# Binding the surface loops and strands of a Bacilli aspartyl protease

A phenylalanine sits in a loop of our target, an aspartyl protease from Bacilli. It is the only aromatic residue in a site that also offers isoleucines, acidic side chains and stretches of strand.

The target's sequence: MKIQMINHLPIVTVGIKYNEKTKTFHNVLIDTGCSSTILDTDLSEEIGLFLDIENAITRQMYGIGGTEICIEQKVKNICFGKHQLKNFTMQLGDVRDAHGFDGIIGSDFLISNKLMIDFDHMVIRNR

Our starting design, an 83-residue minibinder: MRPRKKKLSEKEITENWQKLFKELREKAKKKFEEGGVDEVIEMFERMDLDELVLAVVGSDENFDQYKKILKRGQKEIIHLLEQ

Predicted starting complex, target first:
């Protein structure tokens, strides 16, 4: 994944695939200070990823600008670019309305996929 | 004299939330069987969402965000019934 520094923040553009639907998420923040990966709720609905309402876990996410309420759920199959994740616990939240991001890739995703942030070459890559 | 209000924990809110939506889905299924999706929509439109959010959360904290999530949950129930 190629990094673009936008307003001094590491932003990636990533294709996200769920149930045979793919959508490009253009403003995805890379945030090692976030333990959980979050996708915008409205954008996720466009690829059929809805809240798992009966099993949903509400999370209070604390960050710049206050508290965000996100919904944590297990997603059986999802792809972020080339990275396929099975039974991935992630969050849905209104991050576009709150912060202007289409999503936030946290340390959970980076660790699970053994990824490195290479600020010299401006890429997220495997070792 | 009002009793001392305790802020509900994240776990307590989750438990209340899951219980609420299990009950809503059961009621919606019965209404759907009685008169289709229009009966479910009418049932949801008559609900006091503010009262339900307060019951789940126990405070005004993040009220608008929780209310938005409640509305999304109603939409998801309707979506599931129509499949």
């Amino acid at each position: 994944m190629k990094i673009q520094m936008i307003n001094h923040l590491p932003i990636v553009t990533v294709g996200i695939k769920y149930n045979e639907k793919t959508k490009t998420f253009h403003n995805v923040l890379i945030d090692t200070g976030c333990s959980s990966t979050i996708l915008d709720t409205d954008l996720s609905e466009e690829i059929g990823l809805f809240l798992d309402i009966e099993n949903a876990i509400t999370r209070q996410m604390y960050g710049i600008g206050g508290t965000e309420i996100c919904i944590e759920q297990k997603v059986k199959n999802i792809c972020f670019g080339k990275h396929q994740l099975k039974n991935f616990t992630m969050q849905l939240g209104d991050v576009r309305d709150a912060h202007g991001f289409d999503g936030i890739i946290g340390s959970d995703f980076l660790i699970s996929n053994k990824l490195m942030i290479d600020f010299d070459h401006m890429v997220i890559r495997n070792r | 004299m009002r009793p001392r209000k305790k802020k509900l924990s994240e776990k307590e809110i989750t438990e209340n939330w899951q219980k609420l939506f299990k009950e809503l889905r059961e009621k919606a299924k019965k209404k759907f069987e009685e008169g289709g999706v229009d009966e479910v929509i009418e049932m949801f439109e008559r609900m006091d969402l503010d009262e339900l959010v307060l019951a789940v959360v126990g405070s005004d904290e993040n009220f608008d965000q929780y209310k938005k999530i409640l509305k999304r949950g109603q939409k998801e129930i309707i979506h599931l019934l129509e499949q």

Every structure and outcome here is predicted by computer, and none is measured. Each trial edits the current lead, meaning the best design so far, and only edits that improve on it carry forward.

## The phenylalanine loop and the acidic patch

Trial 1. The binder's E76, in helix 4, rests against that phenylalanine, target F50. Would E76W make a poorer binder?

Result: No, it is predicted to be about as good, and the current lead stays. Tryptophan keeps target F50 and reaches I53, but binder W17 loses I53, so gain and loss may cancel.

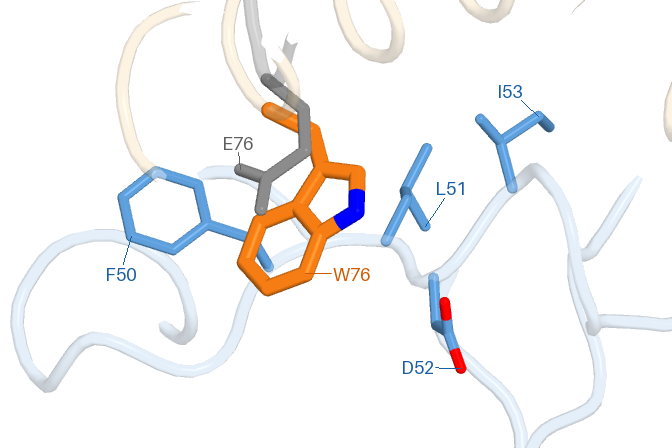
E76W beside target F50 and I53, with the old side chain gray, the new one orange and target residues blue. Dashes in these pictures mark polar contacts in a single prediction; the text counts only contacts that most of the models share.

Trial 2. Binder R72 touches target T41 and L51 and forms salt bridges with D42, E45 and D94, while binder E76 meets target F50. Which binds more strongly, R72P+E76Y or the current lead?

Result: The current lead, by prediction. Tyrosine spreads along target residues 50 to 53, but proline makes no salt bridges and may distort helix 4, plausibly the greater effect.

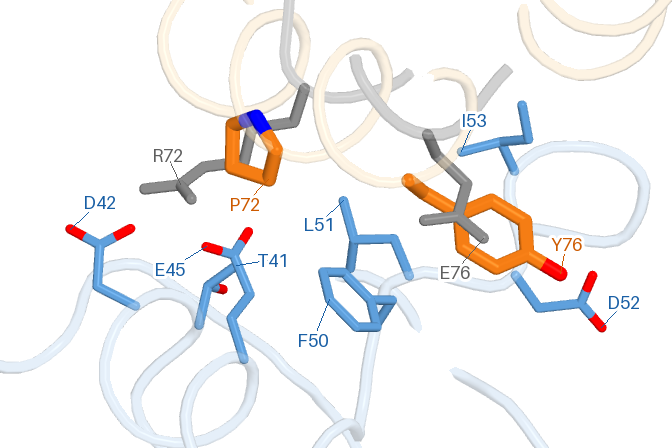
R72P+E76Y with target D42, E45, F50 and I53.

Trial 3. Binder K68 pairs with target D94 and D97, binder I69 touches the target's own I69 and I71, and binder R72 bridges the acidic patch. How does K68H+I69V+R72T compare with the current lead?

Result: It is expected to underperform. Histidine hydrogen-bonds to target D94, valine reaches only I71, and threonine keeps T41 and L51. The vanished salt bridges are a likely cause.

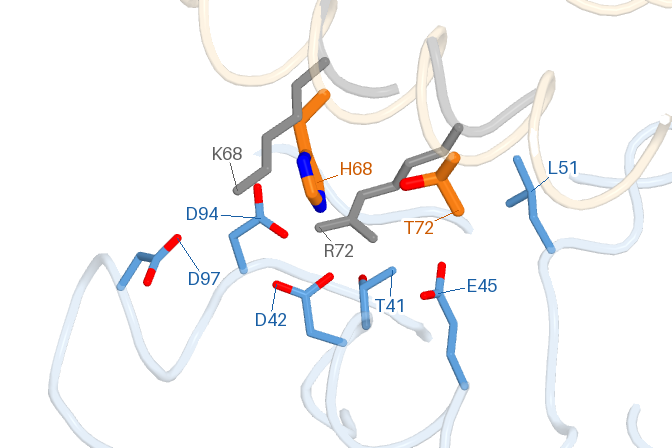
R72T and K68H among target D42, E45, D94 and D97.

## Helix 1 and the strand opposite

Trial 4. Binder W17 lies against target I53 and T58, R25 pairs with target E54, and G73 grazes target I53. What would happen to binding with W17R+R25L+G73Y?

Result: It is predicted to weaken. The variant cannot be placed reliably on the target, so there are no contacts to tell us why.

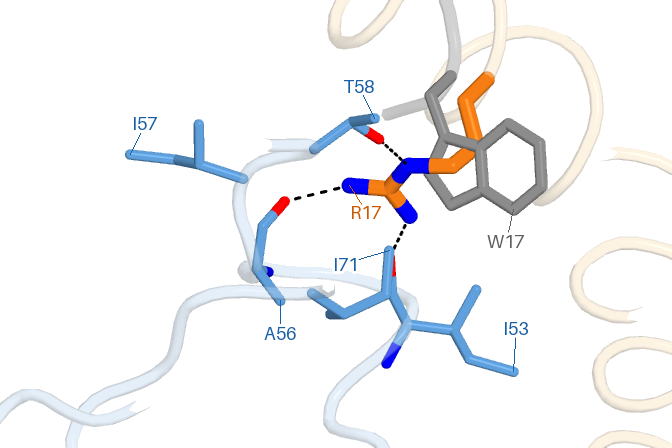
W17R near target I53 and T58.

Trial 5. Binder E10 forms a salt bridge with target R59 and a hydrogen bond to the Q60 backbone, while binder Y66 meets target T58 and I69. Does E10L+Y66W help or harm?

Result: Neither, the prediction says. Leucine lies along target R59 and Q60 and its backbone bonds to T58, perhaps offsetting the lost charge pair. Tryptophan keeps the tyrosine's partners.

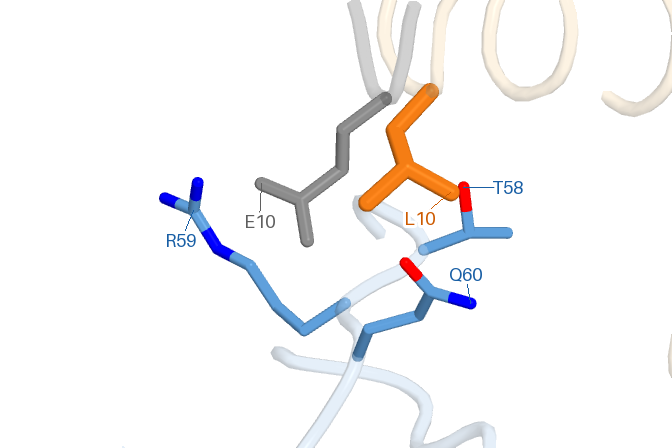
E10L with target T58, R59 and Q60.

Trial 6. Binder Q18 hydrogen-bonds to the target backbone at N55 and A56, K75 pairs with target E45, and H79 leans on target F50. Would Q18R+K75R+H79E make a poorer binder?

Result: Yes, a poorer one is predicted. R75 keeps the salt bridge, but R18 bonds only to target A56, and E79 hardly reaches target F50. Either loss could matter.

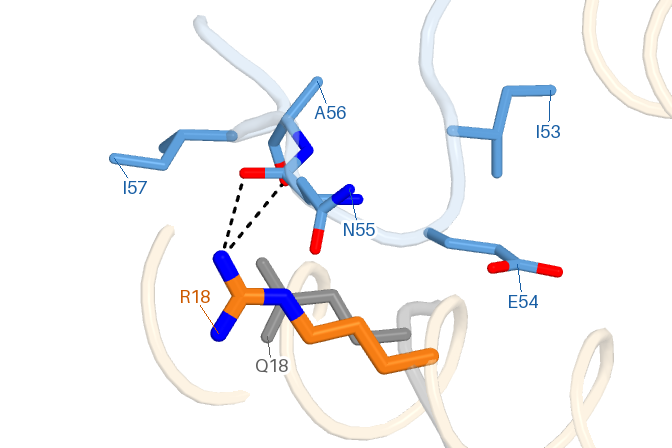
Q18R facing target N55 and A56.

Trial 7. Binder I13 skims target T58 and Q60, K22 skims target E54, and R72 engages the acidic patch. How does I13S+K22E+R72W rank against the current lead?

Result: The current lead is computed to bind more strongly. S13 and E22 offer little contact. Tryptophan adds target I71 and L92 and hydrogen-bonds to E45, but extra packing may be a poor substitute for charge among acids.

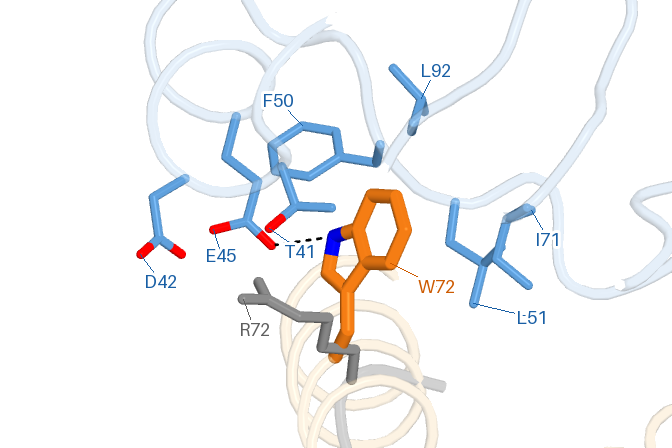
R72W amid target D42, E45, I71 and L92.

## The binder's loop and helix 4

Trial 8. Binder N62, in a loop, touches target T67 and I69, while binder E33 and A55 have no lasting target contact. How does E33K+A55D+N62F compare with the current lead?

Result: It is expected to outperform it, and becomes the current lead. Phenylalanine keeps the same partners, and binder E76 and I77 now reach target I53, which binder W17 releases. A nonpolar ring plausibly suits target I69, though no edit is isolated.

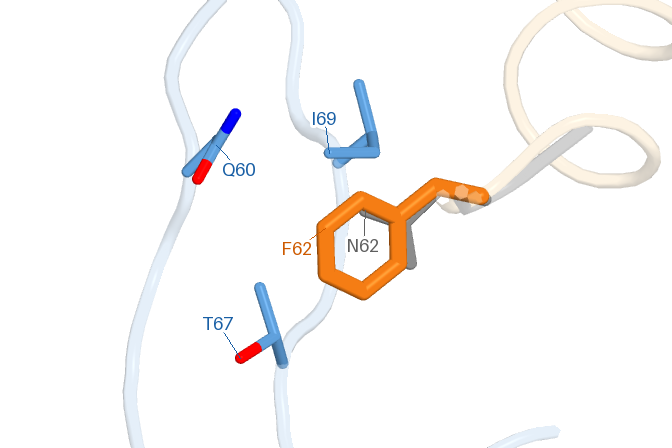
N62F beside target Q60, T67 and I69.

Trial 9. Binder H79 sits against target F50. What would H79R do to binding?

Result: It is predicted to improve, so R79 joins the current lead. The partner is still target F50, so contacts alone do not explain the gain. Arginine is more reliably charged than histidine and may form a cation–π interaction with the ring, or simply suit this acidic surface.

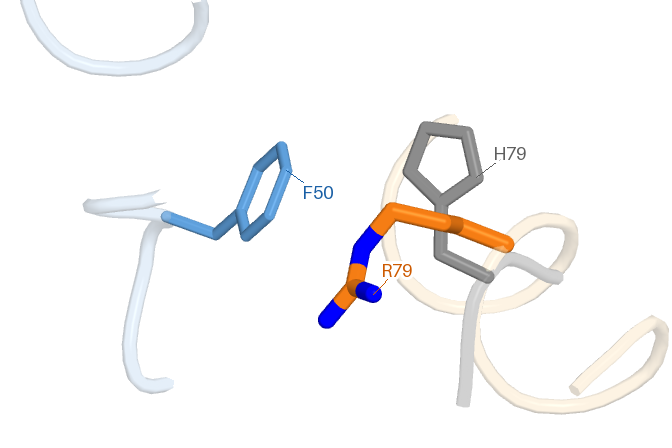
H79R next to target F50.

Trial 10. Binder F32, in helix 1, has no regular partner on the target. Does F32Y help or harm?

Result: Neither, as modelled, and the current lead stands. Tyrosine also stays clear of the target, presumably leaving the interface undisturbed.

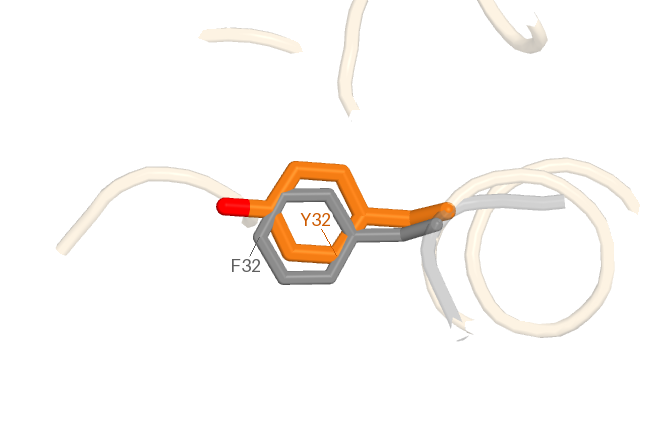
F32Y, with no target residue close enough to draw.

Trial 11. Binder F62 touches target T67 and I69, R79 touches target F50, and binder D55 lies off the interface. Would D55A+F62N+R79H make a poorer binder?

Result: Yes, the computed binding is poorer. Asparagine keeps only target I69, while histidine still meets F50. This reversal agrees with trials 8 and 9 without separating their contributions.

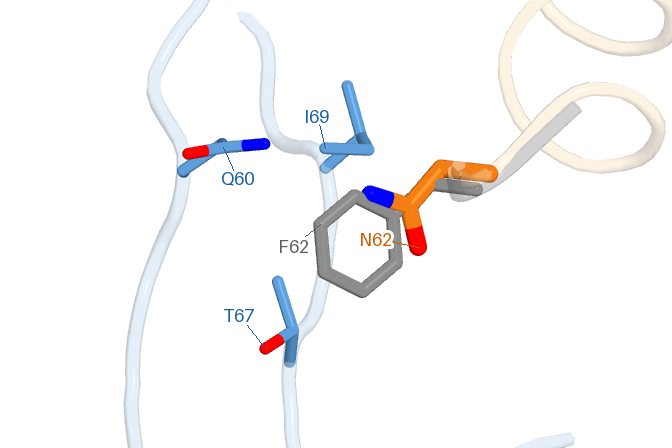
F62N with target Q60, T67 and I69.

Trial 12. Binder R72 contacts target T41 and bridges D42, E45 and D94. Which binds more strongly, R72K or the current lead?

Result: Neither; they look equivalent in the prediction, and arginine stays. Lysine loses target E45 but keeps T41, D42 and D94. Set beside the proline, threonine and tryptophan variants, this suggests that positive charge is what counts here.

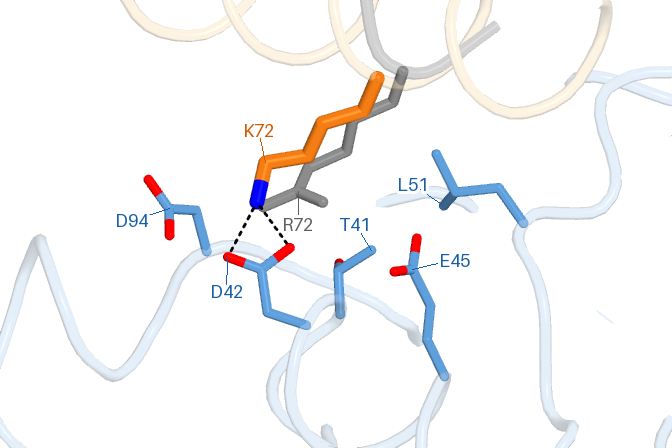
R72K among target T41, D42, E45 and D94.

Trial 13. Binder F62 lies on target T67 and I69, and binder E76 on target F50 and I53. How does F62Y+E76Y compare with the current lead?

Result: It is expected to underperform by a wide margin. Both tyrosines keep the old partners, so the contacts leave the drop unexplained.

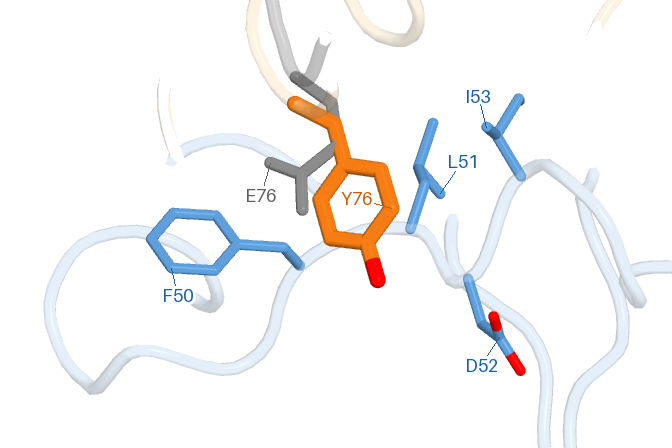
E76Y alongside target F50, D52 and I53.

Trial 14. Binder I13 brushes target T58, F62 meets target T67 and I69, and R79 meets target F50. What would I13L+F62Y+R79E do to binding?

Result: It is predicted to weaken greatly. Leucine makes no lasting contact, tyrosine keeps both partners, and glutamate nearly loses target F50, as in trial 6. F62Y has now appeared in two large drops, so its hydroxyl may be costly to bury, but it has company both times.

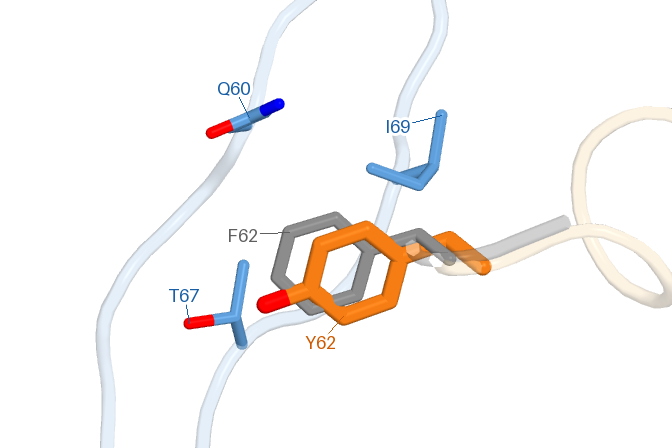
F62Y near target Q60, T67 and I69.

## The target's strands and its I53 loop

Trial 15. Binder E10 holds target R59 and Q60, Q65 hydrogen-bonds to the target backbone at T67 and I69, and K75 pairs with target E45. Does E10P+Q65H+K75Y help or harm?

Result: It harms predicted binding severely. Proline and tyrosine lose steady contact, and histidine touches target E68 and I69 without the backbone bonds. Stripping polar links from separate parts of the interface probably adds up.

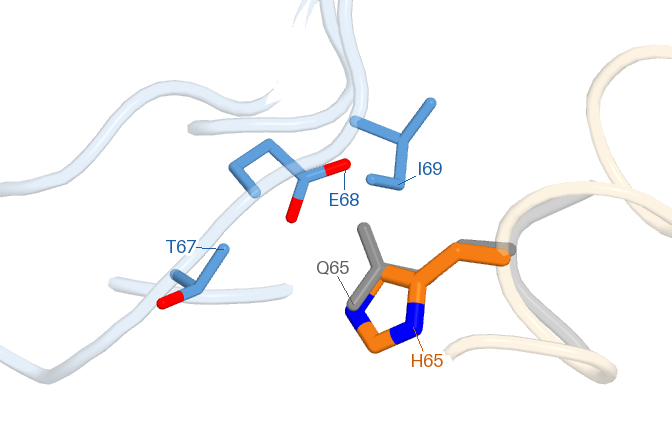
Q65H against target T67, E68 and I69.

Trial 16. Binder W17 now rests only on target T58, and binder F32 remains off the interface. Would W17M+F32Y make a poorer binder?

Result: No, a better one is predicted, and both edits enter the current lead. Methionine keeps target T58, and Y32 finds no partner. Since F32Y alone changes little, W17M is the likelier cause. The contacts give no reason, though a flexible nonpolar chain may fit more easily.

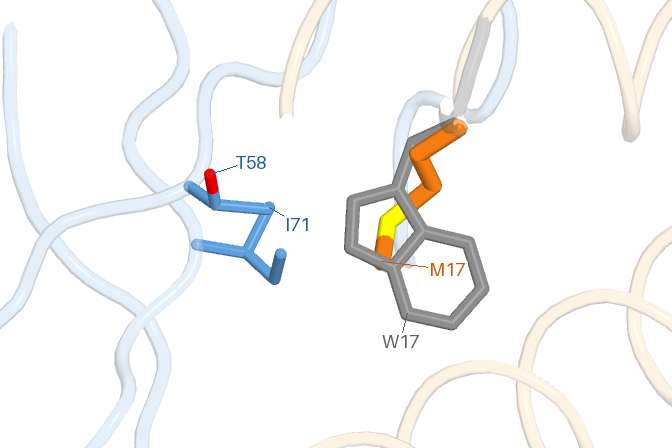
W17M beside target T58 and I71.

Trial 17. Binder F21 presses against target I53. How does F21W rank against the current lead?

Result: Their predicted binding looks equivalent, so phenylalanine stays. Tryptophan adds target L51 to I53, but the smaller ring apparently does enough.

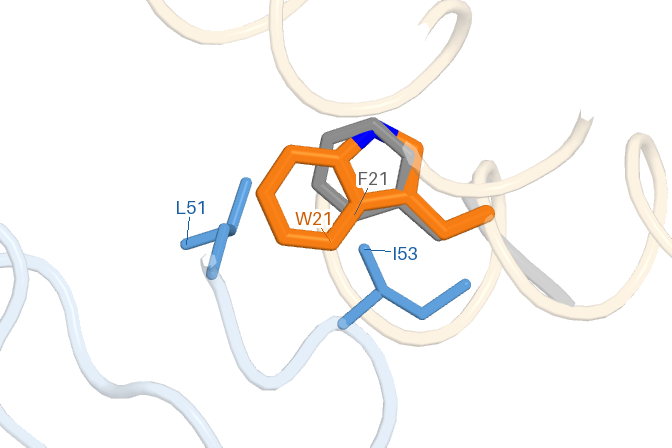
F21W with target L51 and I53.

## The whole interface

The best design comes from trial 16 and carries W17M+F32Y+E33K+A55D+N62F+H79R. It is predicted to bind far better than the start, with a confidently modelled interface.

Its sequence: MRPRKKKLSEKEITENMQKLFKELREKAKKKYKEGGVDEVIEMFERMDLDELVLDVVGSDEFFDQYKKILKRGQKEIIRLLEQ

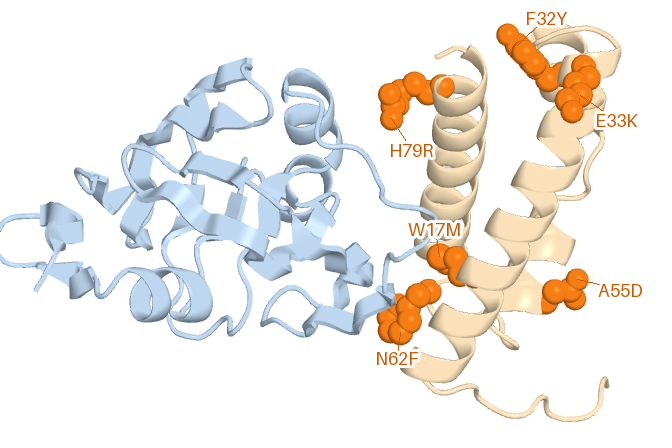
The final complex, target pale blue and binder pale orange, with side chains that differ from the start as orange spheres.

So what does this target want? The predictions favor positive charge along binder helix 4: arginine or lysine at 72 for target D42 and D94, flanked by binder K68 and K75, and arginine at 79 against target F50. They favor nonpolar side chains on the strands, probably methionine at binder position 17 for target T58 and phenylalanine at 62 for target T67 and I69. At binder position 21, either phenylalanine or tryptophan covers target I53. The best model also keeps hydrogen bonds to the target backbone from binder E10, T14, Q18 and Q65, although leucine seems tolerated at 10.

The predictions disfavor designs with an uncharged residue at binder position 72, glutamate at 79, tyrosine at 62, or several polar links removed at once. Each of these warnings rests on combined edits. Larger rings alone bring no predicted gain, as tryptophan at binder positions 21 and 76 shows.